Mutating a nanobody against a bacterial phosphomevalonate dehydratase small subunit-like protein

The surface this nanobody covers is a largely helical patch, edged by loops and a strand, on a bacterial phosphomevalonate dehydratase small subunit-like domain-containing protein. Nothing here rests on binding measurements; every structure and outcome is a prediction.

Target: MVLHGRKVIGGIAAGEALVSKMPLMGWGNVDAQHGYTVERNHPLYEVPYKGKVLVFTEPRGSGGFVGYGASRNFGTQPAAFLYRKGNNITIFAAMVMNVPTVTDFDQDPTEVIETGDYVVVNGDLGLVEVTKRALSGV

Starting nanobody: QVKLEESGGGLVQAGGSLRLSCAASGRTSSIDFMGWFRQTPGKERELVAAIDRDGSEIHYADSVKGRFTISRDNAKSTVYLQMNSLKPEDTAVYYCAAVLDDDISGYWGPGTQVTVSS

Predicted starting complex, target first:
């Protein structure tokens, strides 16, 4: 399956998808050293995102981009970002994280991609290839 | 489109101060967030400070809090970084960045070198 979106940050990355239908907050709600959110009641509470293709709606609040930058300093950043909706906040967040990033998809990526799917992100072309997780061996 | 030009970089002794400026031209009325990033050789670019259009949201990297101050003059379409109590580890190329509220593209300046001697 292929999703089409708009380039924000170029480059090619691949990895297992980590999907959140809730926005992620930066600030003090990111444990940058371990690379996960510590926002209570978030679906990804204490779920590591290092090396994952992180799929979510948008960063929550203005401070989201600072927390992502701190993960990068510890080497816990995701492999790529996929936003459902682009705006100035999500663009600045992508600039801070500086990993391949695609947004404004022709389909909602949080509804099409499931955690554990294998995702290949072509940020230069705004293309995302999704291989659904494990029907092999079922 | 937006063009960004940094100035004010240079050589300074540890404990000293510098003020960086970034002048924007083009569609400057649409600029929302502006900020400063820095990069040392062999390392990845990192956020230093960011400020929104009206100054209601200001963010700093932990490594510069209390020493650096970002400010903005919208009449001049210019963002400033006042860097005090400079340390050798602040040595980097400093880049200005901006995003527009009606064009979902990010813009970068060419960068200005800051060198802090011990």
């Amino acid at each position: 399956m292929v999703l089409h979106g708009r380039k924000v940050i170029g480059g090619i990355a691949a990895g297992e998808a980590l999907v959140s239908k809730m926005p992620l907050m930066g600030w003090g709600n990111v444990d940058a050293q371990h690379g996960y959110t510590v926002e209570r009641n978030h679906p990804l509470y204490e779920v590591p995102y290092k090396g994952k293709v992180l799929v979510f709606t948008e960063p929550r609040g203005s401070g989201g981009f600072v927390g992502y930058g701190a993960s990068r300093n510890f080497g816990t950043q995701p492999a790529a970002f996929l936003y459902r909706k682009g705006n100035n906040i999500t663009i600045f967040a992508a600039m801070v994280m500086n990993v391949p990033t695609v947004t404004d998809f022709d389909q909602d990526p949080t509804e099409v991609i499931e955690t554990g799917d294998y995702v290949v992100v072509n940020g230069d072309l705004g293309l995302v290839e999704v291989t659904k997780r494990a029907l092999s061996g079922v | 489109q937006v063009k960004l030009e940094e100035s004010g970089g240079g050589l300074v002794q540890a404990g000293g101060s510098l003020r960086l400026s970034c002048a924007a031209s083009g569609r400057t009325s649409s600029i929302d967030f502006m900020g400063w990033f820095r990069q040392t050789p062999g390392k990845e670019r990192e956020l230093v400070a960011a400020i929104d259009r009206d100054g209601s949201e200001i963010h700093y990297a932990d490594s510069v809090k209390g020493r650096f101050t970002i400010s903005r003059d919208n009449a001049k379409s210019t963002v400033y970084l006042q860097m005090n109590s400079l340390k050798p580890e602040d040595t980097a190329v400093y880049y200005c960045a901006a995003v527009l509220d009606d064009d979902i593209s990010g813009y970068w300046g060419p960068g200005t070198q800051v060198t802090v001697s011990s």

Residues are numbered sequentially along each chain, not by an antibody scheme. Mutations are always in the nanobody, and each trial modifies, and is compared with, the best design so far, called the incumbent.

Trial 1. What does F33→W/A98→K/D101→E do across CDR1 and CDR3?

Result: A large predicted loss, so the starting design stays. Binder F33 lies against target F65, I89 and F92, while A98 and D101 only graze the target. The variant cannot be placed reliably. Tryptophan or lysine may crowd the interface, but the mutations cannot be separated.

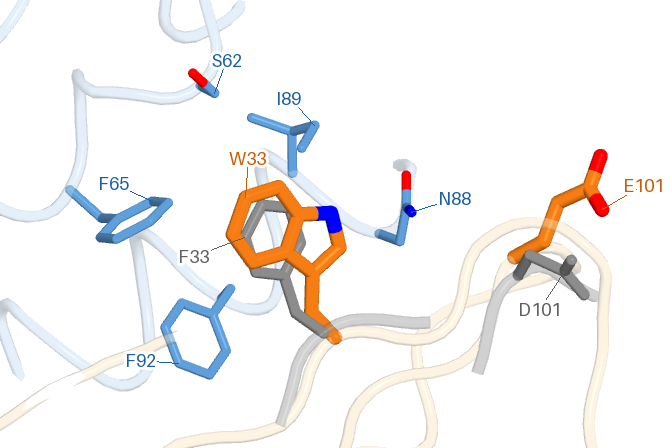
F33→W and D101→E, overlaid on the starting pose near target F65, N88 and F92, with old side chains gray, new ones orange and target residues blue. The close-ups each come from a single predicted structure, whose polar contacts are dashed; the discussion ignores those that don't recur across predictions.

Trial 2. How does F33→I fare alone?

Result: Predicted affinity increases, making this the incumbent. Isoleucine keeps target F92 but gives up F65 and I89, and binder E44 stops packing against target R72. Lost contacts do not explain a gain, though the aromatic ring appears dispensable.

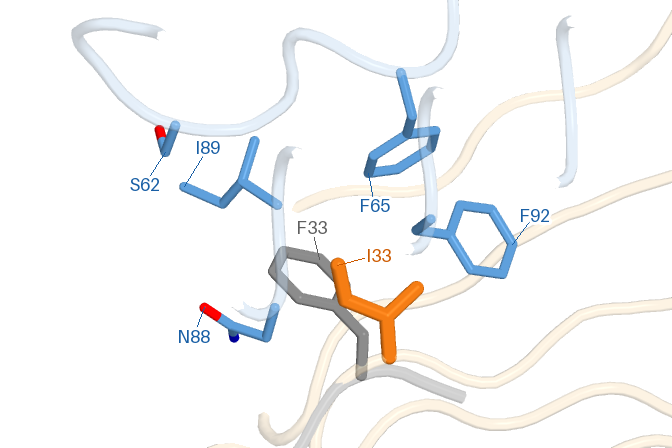
F33→I near target F65, I89 and F92.

Trial 3. What comes of D101→H/Y107→F in CDR3?

Result: The variant is much less likely to bind, by the model, and is dropped. The original residues merely brush target N88 and M95, respectively, and no dependable pose emerges afterward. Such faint contacts leave the loss unexplained.

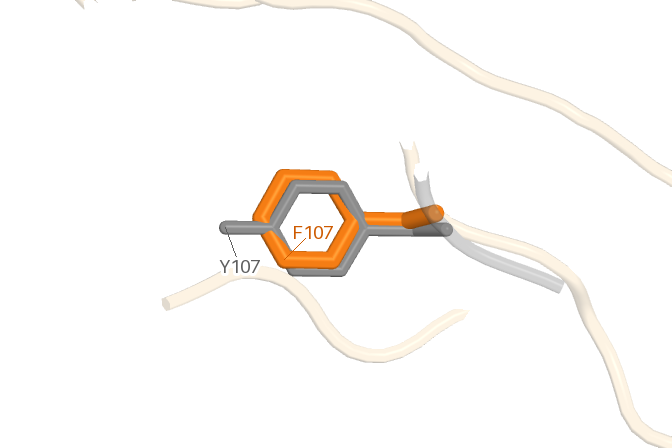
Y107→F, with no target residue close enough to draw.

Trial 4. What about I33→N/H59→M/I104→N, one mutation in each CDR?

Result: A large predicted gain, and all three are carried forward. Binder N33 touches target F65 as well as F92. At 59, histidine's contacts with target W27 and V66 give way to methionine lying along F65, V66, G69 and A70, a nonpolar stretch that plausibly suits a flexible, greasy chain. At 104, packing against target R6, G86 and I91 is replaced by hydrogen bonds to target D104 and, through the binder backbone, R6.

Elsewhere, binder R45 and D62 gain hydrogen bonds to target N98 and N73, respectively, while binder F37 and L47 leave target F92 and binder E57 loses its bond to target S62. No single mutation can take the credit.

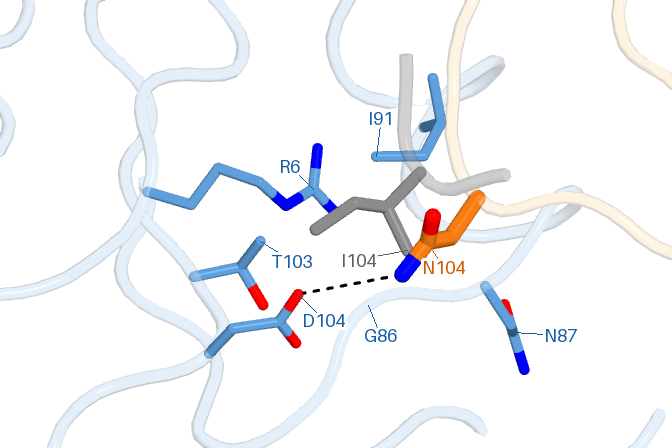
I104→N near target R6, G86, N87 and D104.

Trial 5. What follows from S105→H/Y107→F in CDR3?

Result: The pair is expected to help and joins the incumbent. Where serine only skims target R6 and I91, histidine rests against R6, and its flat ring may suit arginine. Binder N104 adds another hydrogen bond to R6 and contact with target N87. Binder F107, like the tyrosine, hardly reaches target M95. The contacts point toward histidine, but neither mutation is tested alone.

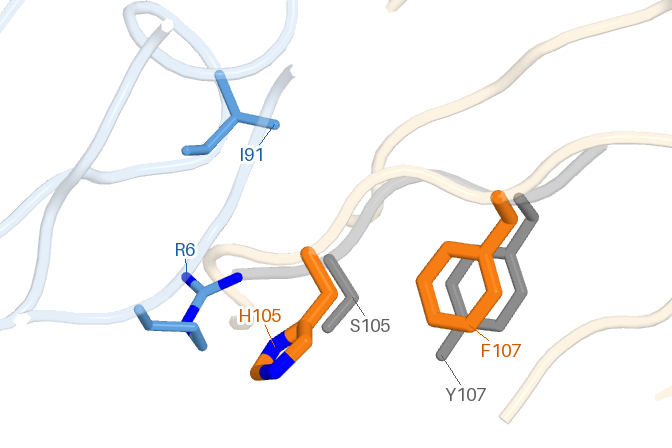
S105→H and Y107→F, with target R6 and I91.

Trial 6. How does E57→W/D101→G compare?

Result: It is far inferior by the score and is discarded. Binder E57, in CDR2, leans on target W27 and V66, while D101 is peripheral. The variant has no convincing pose. Tryptophan may be too bulky, or glycine may loosen CDR3.

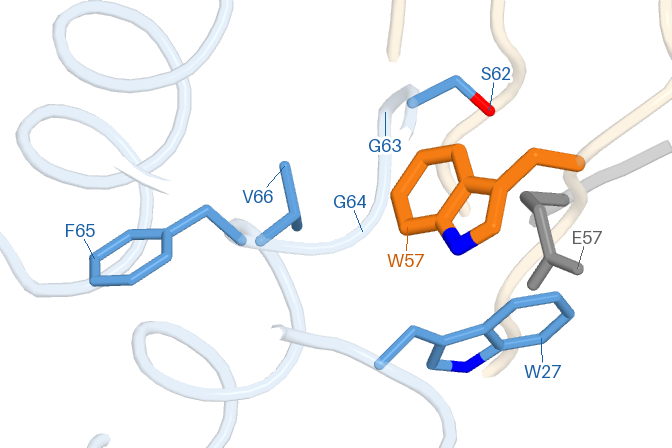
E57→W near target W27, F65 and V66.

Trial 7. What does D101→E do by itself?

Result: Predicted affinity is essentially unchanged, and the incumbent stands. Either acid just grazes target N88, although binder N104 loses its packing on target N87. This hints that the other mutations drove the loss in trial 1, albeit in a different background.

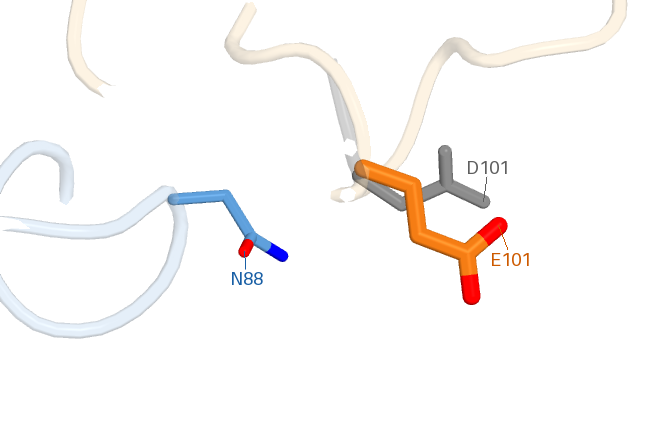
D101→E beside target N88.

Trial 8. What is the effect of I51→F in CDR2?

Result: It is expected to hurt greatly and is not kept. Both side chains scarcely touch target F65. Binder E57 picks up F65, but binder M59 loses it, and the hydrogen bond from binder D62 to target N73 disappears. The larger ring may displace its neighbours.

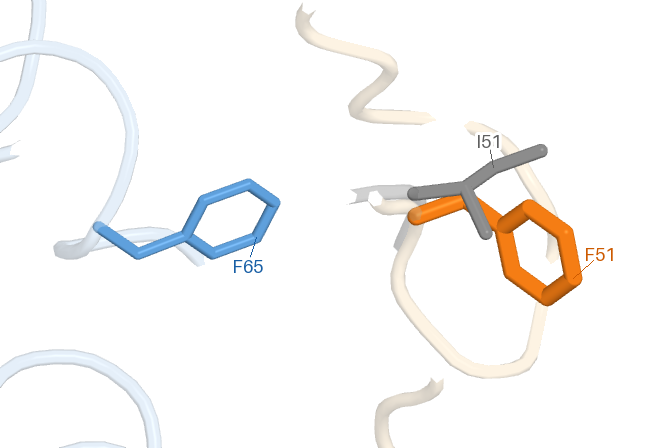
I51→F with target F65.

Trial 9. Does G106→A in CDR3 matter?

Result: The two are about level by the score, so glycine stays. Glycine only brushes target I91 and M95, whereas alanine's methyl settles against M95. Binder F37 and E57 lose target V96 and W27, respectively, perhaps offsetting the new contact.

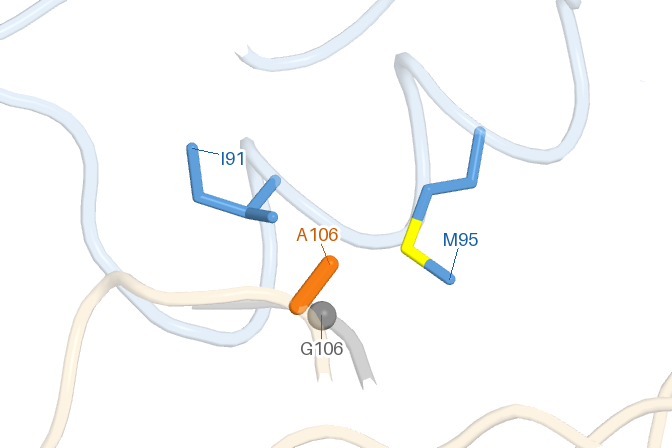
G106→A near target I91 and M95.

Trial 10. How does D52→V in CDR2 turn out?

Result: Predicted affinity decreases, and aspartate is retained. Both residues pack against target F65, but binder D62 loses its hydrogen bond to target N73. Valine looks a natural partner for phenylalanine, yet the aspartate may help shape the loop.

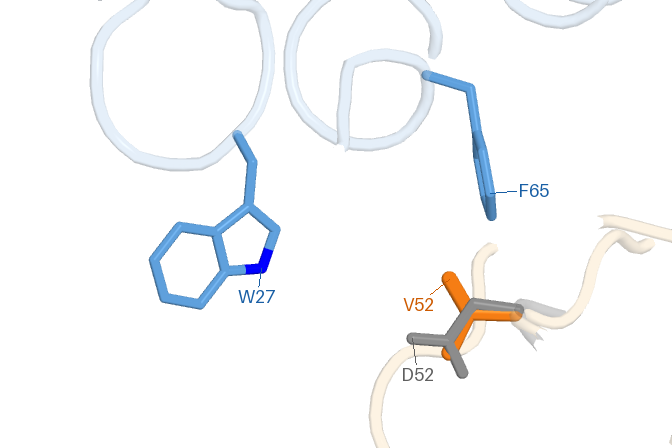
D52→V near target W27 and F65.

Trial 11. What happens with A97→H/L100→T/N104→D in CDR3?

Result: A large predicted loss leaves the incumbent in place. Binder 97 and 100, previously marginal, gain contacts: histidine meets target F92 and M95, and threonine's backbone bonds to target N88. However, binder 104 gives up hydrogen bonds to target R6, G86 and D104 and puts a negative charge beside that target aspartate. Binder D32 and D103 lose their bonds to N88, and binder E44 its salt bridge to target R72. Repulsion is a plausible cause, though not isolated.

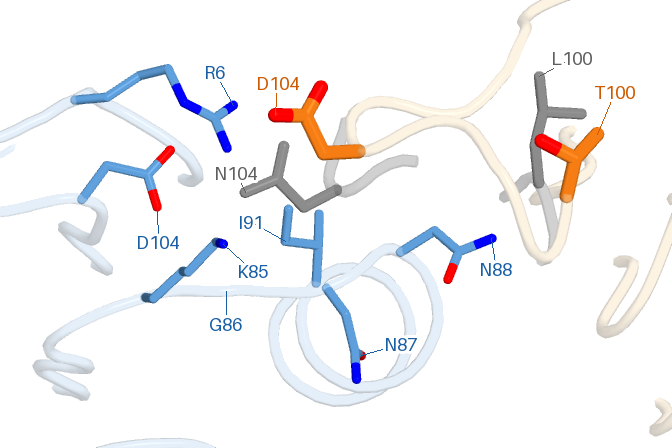
N104→D and L100→T near target R6, N88 and D104.

Trial 12. Where does N33→T/V99→L/H105→N lead?

Result: Predicted affinity falls sharply, and none is adopted. All three replace interface residues: binder N33 on target F65 and F92, binder V99 on target N88, I91 and F92, and binder H105 on target R6. Without a trustworthy pose, the blame cannot be assigned.

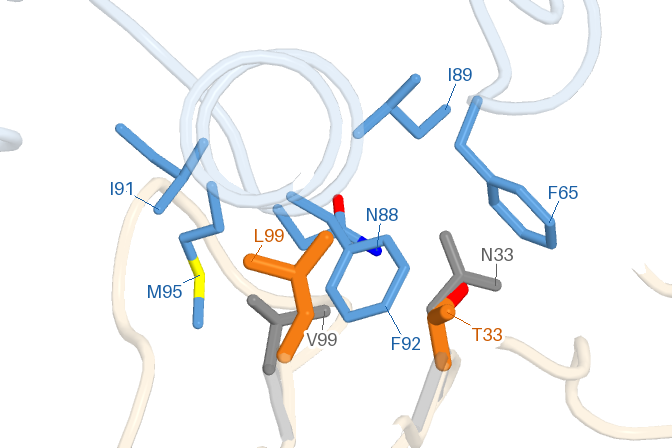
V99→L and N33→T, overlaid on the incumbent's pose near target F65, I91 and F92.

Trial 13. What about L100→K in CDR3?

Result: There is no real predicted change, so leucine remains. Neither side chain does more than skim target N88, which probably explains why a charge is tolerated.

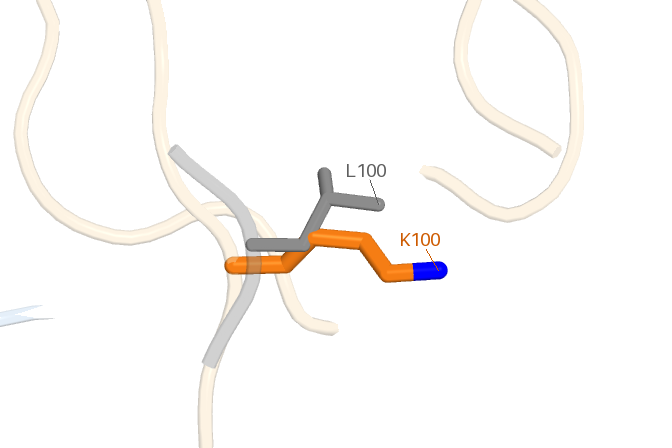
L100→K, with no target residue close enough to draw.

Trial 14. What does A50→I do in CDR2?

Result: By the model, it is much less likely to bind, and alanine stays. The methyl of A50 sits against target F65 and F92, whereas the isoleucine variant finds no reliable pose. The space by those rings seems too tight for a branched chain.

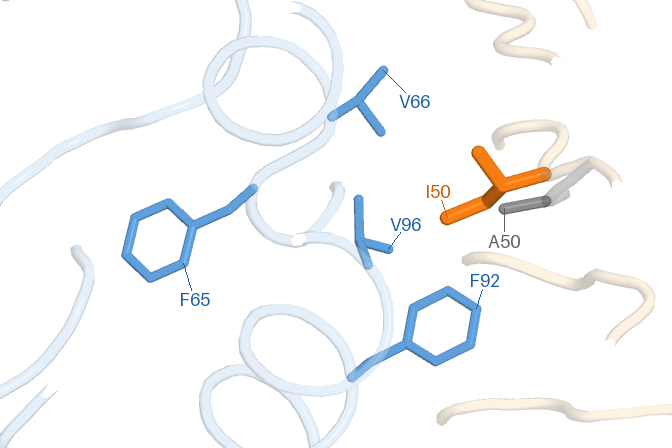
A50→I near target F65, V66, F92 and V96.

Trial 15. How does N33→L/N104→P perform?

Result: The pair is expected to hurt badly and is set aside. Leucine keeps target F92 but loses F65. Proline retains the backbone bond to target R6 and contact with N87, but lacks the amide for asparagine's other hydrogen bonds to target R6, G86 and D104. Binder D62 and D103 also lose bonds to target N73 and N88, respectively. The missing amide may matter, but leucine could contribute.

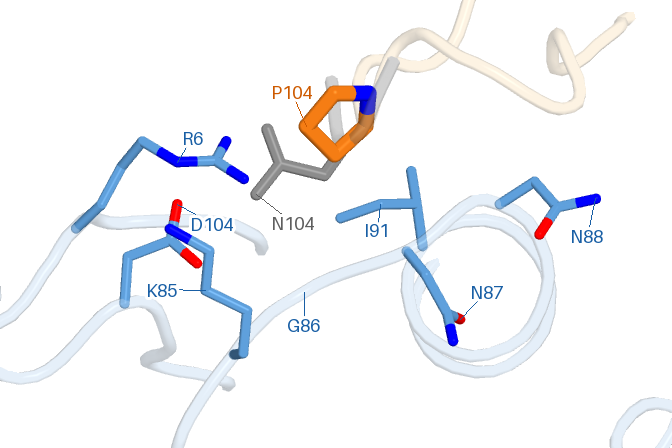
N104→P near target R6, G86, N87 and D104.

Trial 16. What is the outcome of A98→E/V99→N in CDR3?

Result: It is far inferior by the score, and the incumbent holds. Binder A98 has no consistent target contact, while V99 nestles against target N88, I91 and F92. The variant's placement is uncertain. Polar groups may suit this mostly hydrophobic spot poorly.

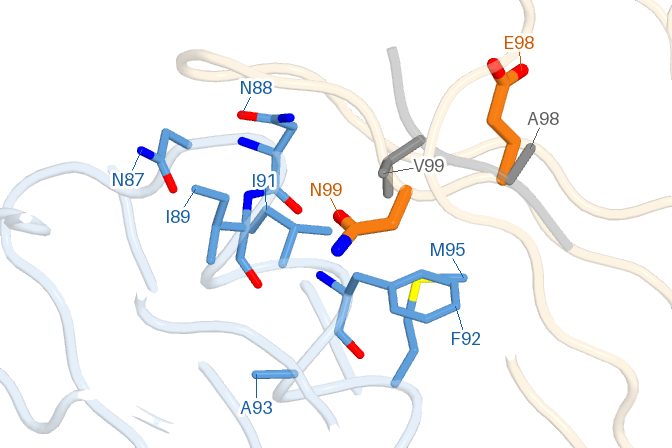
V99→N and A98→E, overlaid on the incumbent's pose near target N88, I91 and F92.

Trial 17. What does G35→S/I51→Q/M59→P do across CDR1 and CDR2?

Result: Another large predicted loss, and nothing is carried forward. Binder G35 and I51 hardly touch the target, but M59 covers target F65, V66, G69 and A70. No credible pose remains. Proline removes that long side chain and may distort the backbone, though the other mutations could share the blame.

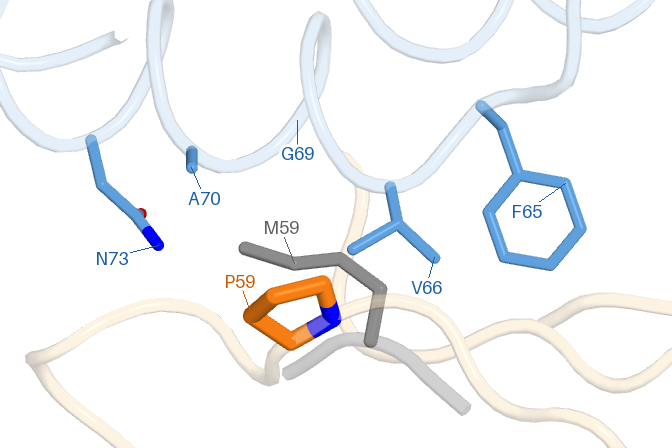
M59→P, overlaid on the incumbent's pose near target F65, V66, G69 and A70.

The best design comes from trial 5 and carries F33→N/H59→M/I104→N/S105→H/Y107→F. Its interface is confidently modelled, and its predicted affinity is far above that of the start.

Final nanobody: QVKLEESGGGLVQAGGSLRLSCAASGRTSSIDNMGWFRQTPGKERELVAAIDRDGSEIMYADSVKGRFTISRDNAKSTVYLQMNSLKPEDTAVYYCAAVLDDDNHGFWGPGTQVTVSS

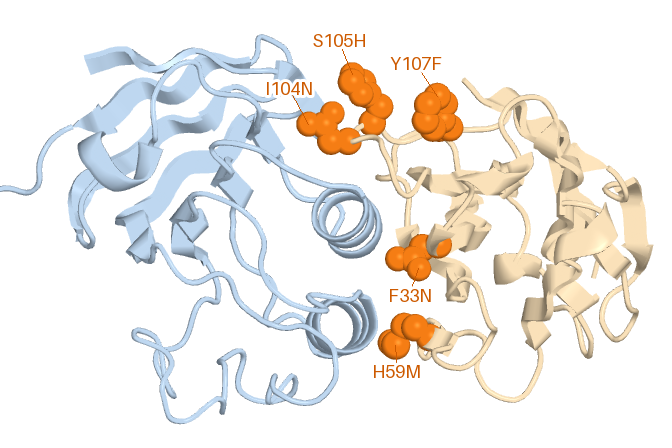
The final complex, with the target pale blue, the nanobody pale orange and the mutated side chains as orange spheres.

What does this target want? The predictions favor close, uncrowded packing on its hydrophobic helices. Against target F65 and F92, that means a small residue at binder 50 and a modest one, such as asparagine, at 33. Binder V99 covers target I91 and F92, a flexible M59 spans target F65 to A70, and framework F37, L47 and W108 cover target M95 and V96.

At the polar rim, the predictions favor a neutral amide at binder 104, between target R6 and D104, and histidine at 105, though both arrived with other mutations. The final model also pairs binder D32 and D103 with target N88, binder D62 with target N73, and binder E44 with target R72.

They disfavor isoleucine at binder 50, phenylalanine at 51 and valine at 52. On evidence from combined mutations only, they also warn against an acid or proline at 104, proline at 59 and replacing V99. Lysine at 100, glutamate at 101 and alanine at 106 appear tolerated, without predicted benefit.